Nanobody edits against the ribosomal silencing factor RsfS

The target, RsfS from the Terrabacteria group: MKKYKKVVEVLDDLKVKDIKVYDFNKTSPFYDYFVIATVNERQANAAANNLKQEFKDKIKNIEGKSSGWVLVDMGDIIIHLFRSEEREFYGLDKMLYGLLVKEV

The starting nanobody: QVQLVESGGGLVQVGGSLRLSCVVSGSFSSLSAIGWYRQAPGKRREMVADIYSDGTAIYAGSVKGRFTISRDNAKKTSYLQMNNVKPEDTGVYYCRLSFSSRYWGQGTQVTVSS

The nanobody began on a largely hydrophobic site spanning target strands (F34, W69, H80), helical residues (F89, Y90, L92, M95) and a loop (F30), with acidic E63 and D73 alongside. Numbering is sequential along each chain, not by an antibody scheme. All structures and binding effects here were computed, not measured. Each mutant was made from the template, the best design so far, and compared with it. Edits are always in the binder.

The first mutant was I58K/R102S. I58 in CDR2 touched target F89 and Y90, while R102 in CDR3 contacted target F30 and G75 and formed a salt bridge with D73. Predicted binding went up, and this became the template. K58 hydrogen-bonded to the backbone of target F89, and S102 to D73. Lysine can pack and donate a hydrogen bond at once, which may have helped, though neither edit was isolated.

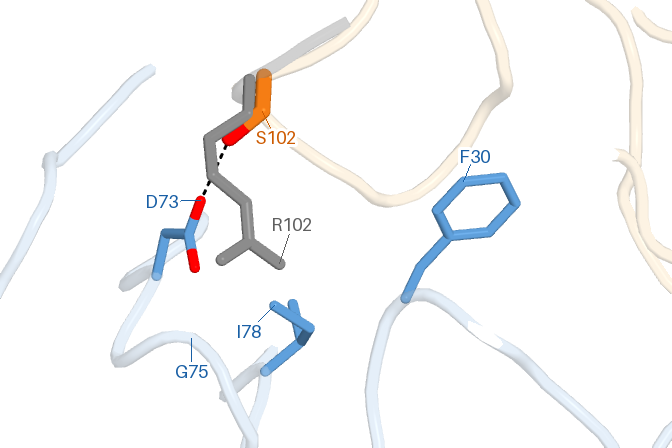
R102S near target F30, D73 and G75, with the old side chain gray, the new one orange and target residues blue. The close-ups each come from a single predicted structure, whose polar contacts are dashed; the description keeps to bonds found in a majority of the models.

T56N/S98A/F99L changed two residues without steady contacts, plus F99, which nestled among target F34, W69, H80, Y90 and L92. The binder was predicted to bind far worse. No reliable pose emerged to show why.

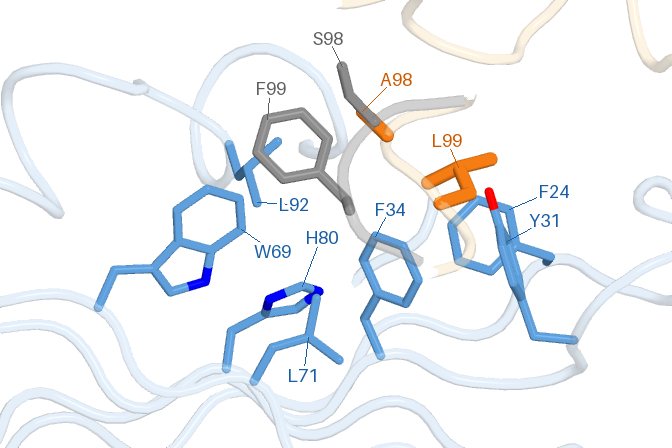
F99L and S98A, overlaid on the template's pose, near target F34, W69 and H80.

In L31I/Y52L, L31 in CDR1 had touched target F24, and Y52 had packed on target Y90 and M95 and hydrogen-bonded to Y90's backbone. The computed verdict on binding: worsened. I31 reached target F34 and M95, L52 lay on F89 and Y90, and binder D50 gained a hydrogen bond to Y90. Losing the backbone hydrogen bonds from binder positions 52 and 58 may have outweighed these gains.

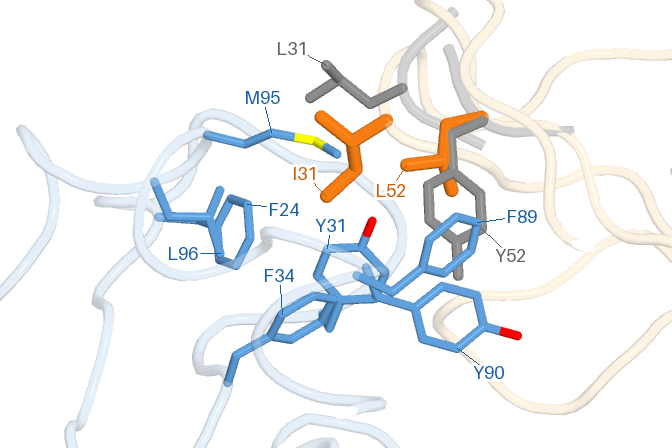
L31I and Y52L near target F34, F89, Y90 and M95, with the old binder laid onto the new pose.

T56N/S98A altered only the two residues that lacked steady contacts. The modelled interface was plausibly far less stable, with no dependable pose. This pair was thus harmful without F99L, for reasons the contacts did not explain.

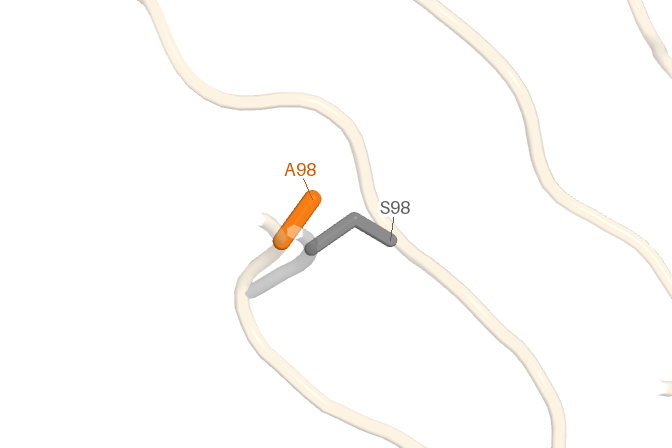
S98A, overlaid on the template's pose, with no target residue close enough to draw.

L31Q/F99T/Y103L replaced binder residues touching target F24, the pocket around W69, and F30, respectively. Predicted binding fell steeply, and the binder could not be placed with confidence. Putting polar side chains against hydrophobic surfaces was a possible cause.

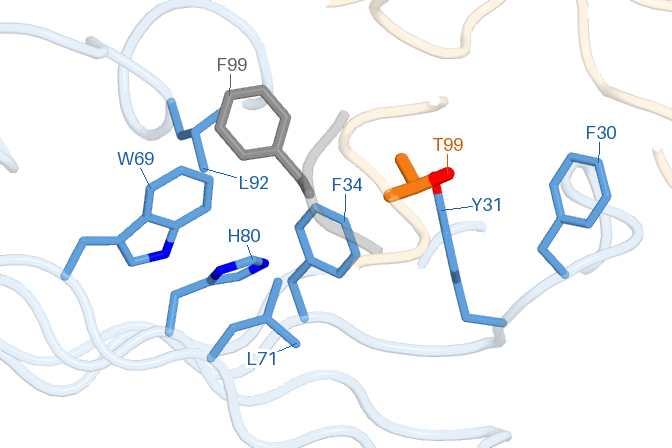
F99T, overlaid on the template's pose, near target F34, W69 and L92.

Y52L/S53A/S101G changed Y52, on target Y90 and M95; S53, with no steady partner; and S101, which touched target N61 and E63 and hydrogen-bonded to D73. The binder ended up binding worse in the prediction. The pose shifted, L52 met target F89 and Y90, and G101 only grazed L71 and I78. Hydrogen bonds from binder positions 52, 58 and 101 vanished, perhaps without enough compensation.

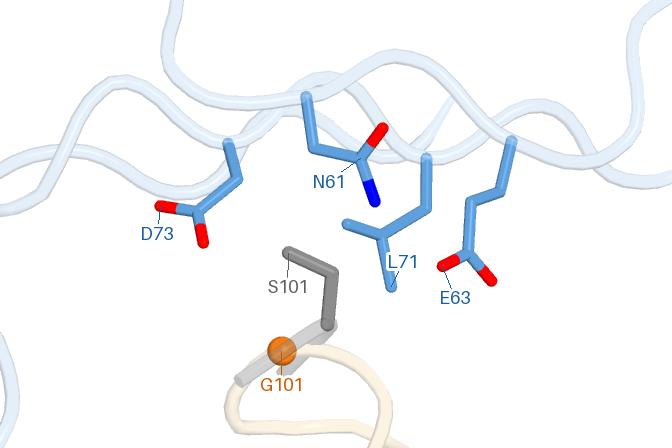
S101G near target N61, E63, L71 and D73.

Y52L/F99L/S101G repeated two of those edits and changed F99, in the target's W69 pocket. The predicted verdict: improved, making this the template. In a shifted pose, L99 packed on target W69, Y90 and L92 and made a backbone hydrogen bond to H80. Binder L52 lay on target F89 and Y90, D50 hydrogen-bonded to Y90, and G101 made little contact. The smaller leucine may have seated CDR3 better, although this mutant also differed from the previous one in keeping S53.

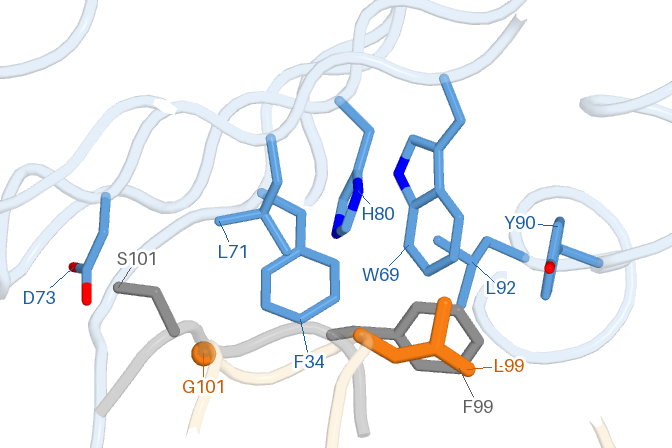
F99L and S101G near target W69, D73, H80 and Y90.

Next came L31I/T56N/S98A. In the new template, L31 touched target F24 and L96, T56 touched F89, and S98 touched W69. The computed interface was plausibly much less stable. N56 and A98 kept their partners, but I31 had no steady contact and binder L99 lost its hydrogen bond to target H80. Weaker anchoring of CDR1 and CDR3 may have been responsible.

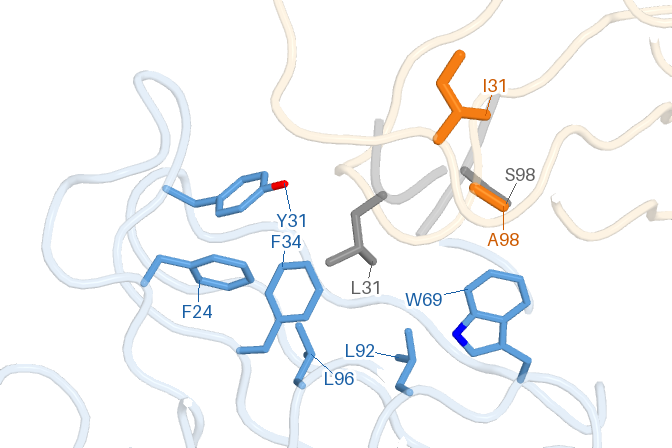
L31I and S98A near target F24, W69 and L96.

L31M/L52I/R96D changed L31, on target F24 and L96; L52, on F89 and Y90; and R96, salt-bridged to E63. Predicted binding dropped sharply, leaving the pose uncertain. An aspartate facing target E63 could have turned attraction into repulsion.

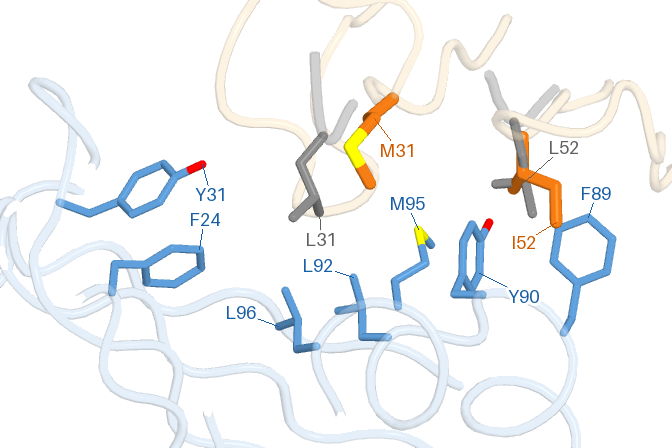
L31M and L52I, overlaid on the template's pose, near target F24, F89 and Y90.

In F28L/D50Y, F28 had only brushed target F30, whereas D50 packed on and hydrogen-bonded to target Y90. The binder was expected to bind far worse, and no convincing pose appeared. Tyrosine may have been too bulky to replace that short polar link.

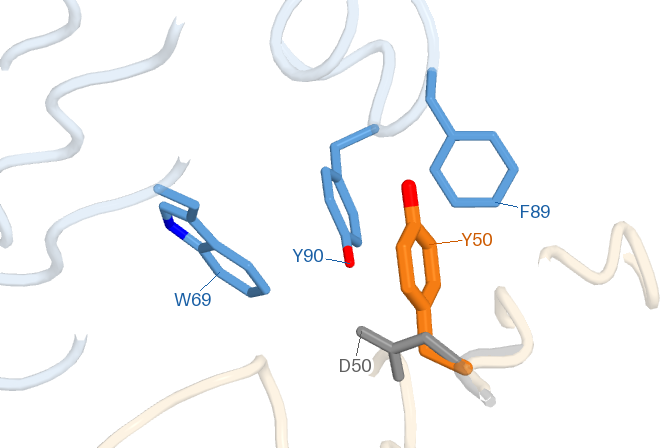
D50Y, overlaid on the template's pose, near target W69, F89 and Y90.

S29W/R96Y/S102N replaced S29, which touched target F30 and hydrogen-bonded to Y31, along with R96 and S102, both bonded to target E63. The modelled verdict: greatly worsened. The pose moved, putting W29 on target F24, Y96 on K65 and W69, and N102 on L71 and D73. The new packing and a hydrogen bond to D73 apparently could not replace the links to Y31 and E63.

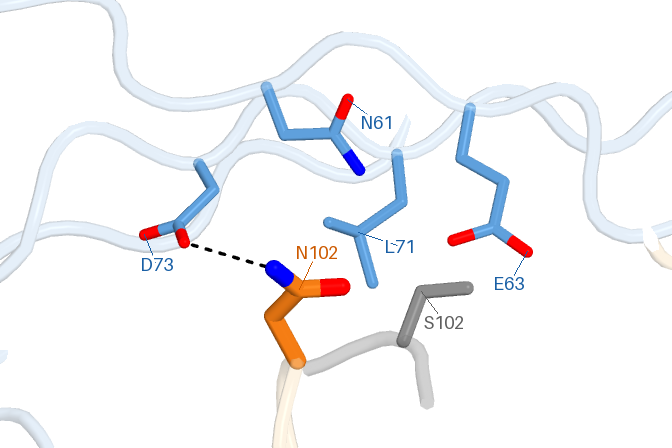
S102N near target N61, E63, L71 and D73.

F28Y/D50E/L52H changed F28, at the fringe of target F30; D50, bonded to Y90; and L52, on F89 and Y90. The predicted interface was plausibly far less stable and had no trustworthy pose. Glutamate kept the charge, so its extra length or the polar histidine may have fitted poorly.

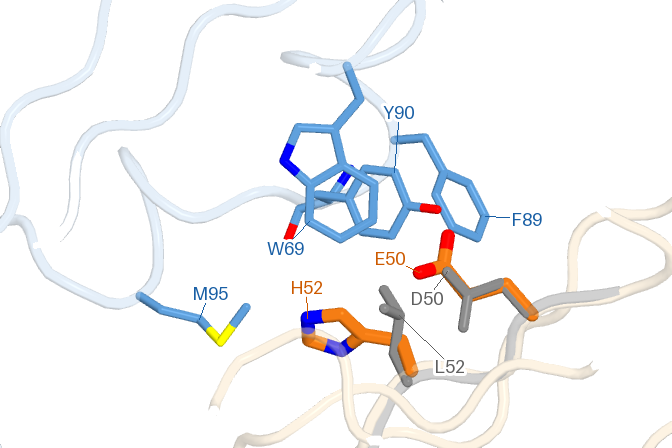
D50E and L52H, overlaid on the template's pose, near target F89 and Y90.

In L31V/D54N/T56N, L31 had touched target F24 and L96, D54 had no steady partner, and T56 touched target F89. Predicted binding rose, and this became the template. V31 packed on target F34 and M95, and binder S100 gained a hydrogen bond to target Y31. N54 stayed free and N56 skimmed F89, so the compact valine was a plausible, unproven contributor. Tolerance of T56N here cast suspicion on S98A in the earlier losses.

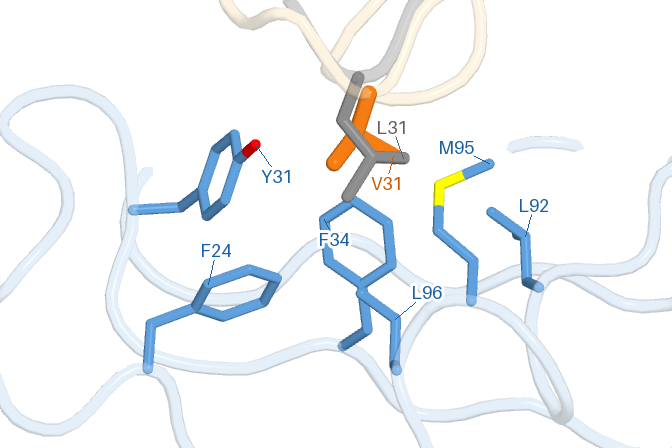
L31V near target F24, F34, M95 and L96.

S27P/D50N altered S27, in faint contact with target F30, and D50, the partner of target Y90. The binder ended up binding far worse by prediction, without a settled pose. Asparagine is a weaker hydrogen-bond acceptor than aspartate, but proline could also have distorted CDR1.

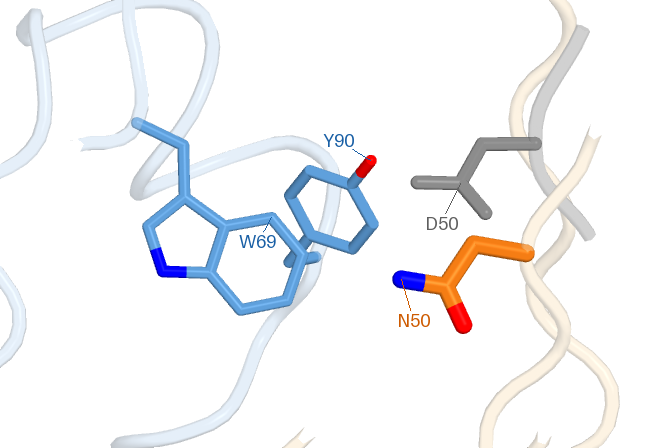
D50N near target W69 and Y90.

L52N/S98R/L99G changed L52, on target F89 and Y90; S98, on W69; and L99, in the pocket. The computed verdict: much worsened. N52 hydrogen-bonded to the backbone of target F89 and R98 stayed on W69, but G99 scarcely met the pocket, and CDR1 lost contacts with target F30, Y31 and F34. Emptying the pocket probably contributed.

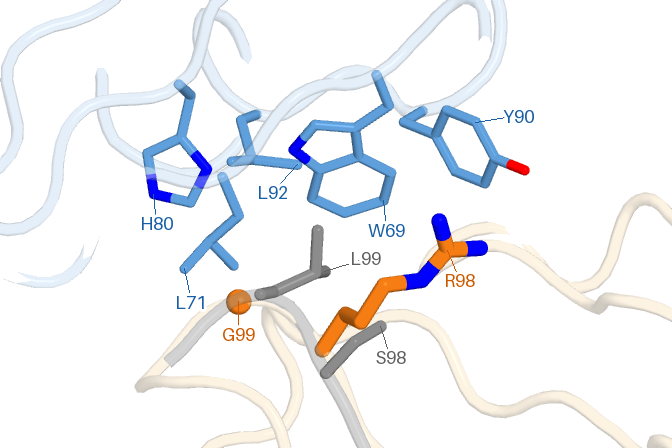
L99G and S98R near target W69, H80, Y90 and L92.

D50F/K58Q/L99Y replaced D50, bonded to target Y90; K58, now salt-bridged to target E86; and L99, in the pocket. The modelled interface was plausibly far less stable, and placement was unreliable. Losing both charged partners may have mattered, as may tyrosine's hydroxyl in a hydrophobic pocket.

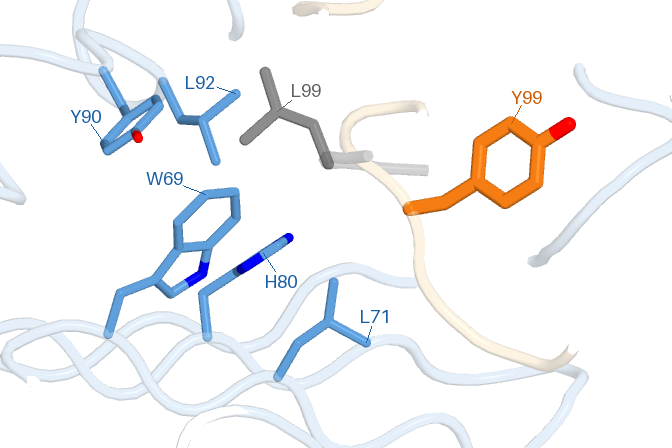
L99Y, overlaid on the template's pose, near target W69, H80 and L92.

The best design carried L31V/Y52L/D54N/T56N/I58K/F99L/S101G/R102S. It was predicted to bind far better than the start, with a confidently modelled interface.

Its sequence: QVQLVESGGGLVQVGGSLRLSCVVSGSFSSVSAIGWYRQAPGKRREMVADILSNGNAKYAGSVKGRFTISRDNAKKTSYLQMNNVKPEDTGVYYCRLSLSGSYWGQGTQVTVSS

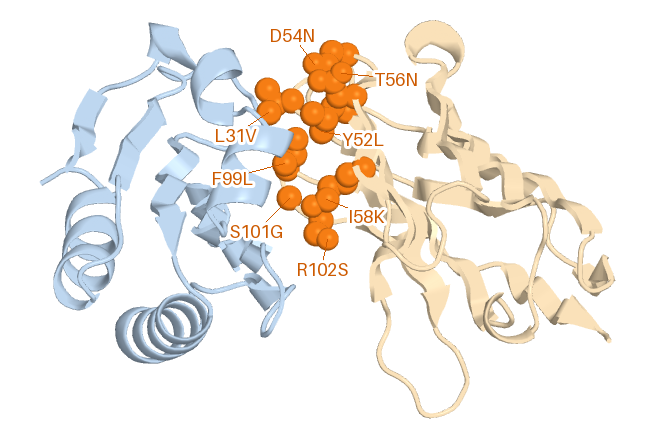
The final complex, with the target pale blue, the binder pale orange and side chains differing from the start as orange spheres.

For this target, the predictions favored modest hydrophobic side chains on the binder: leucine at 99 against target W69, Y90 and L92, leucine at 52 against F89 and Y90, and valine at 31 against F34 and M95. Around them, they favored aspartate at binder position 50 for target Y90, lysine at 58 for E86, arginine at 96 and serine at 102 for E63, and serines at 29 and 100 for Y31. They argued against replacing binder D50, R96 or S98, and against glycine or polar residues at 99. Because edits came in groups, and Y52L appeared in both gains and losses, these preferences are inferences that depend on the surrounding residues.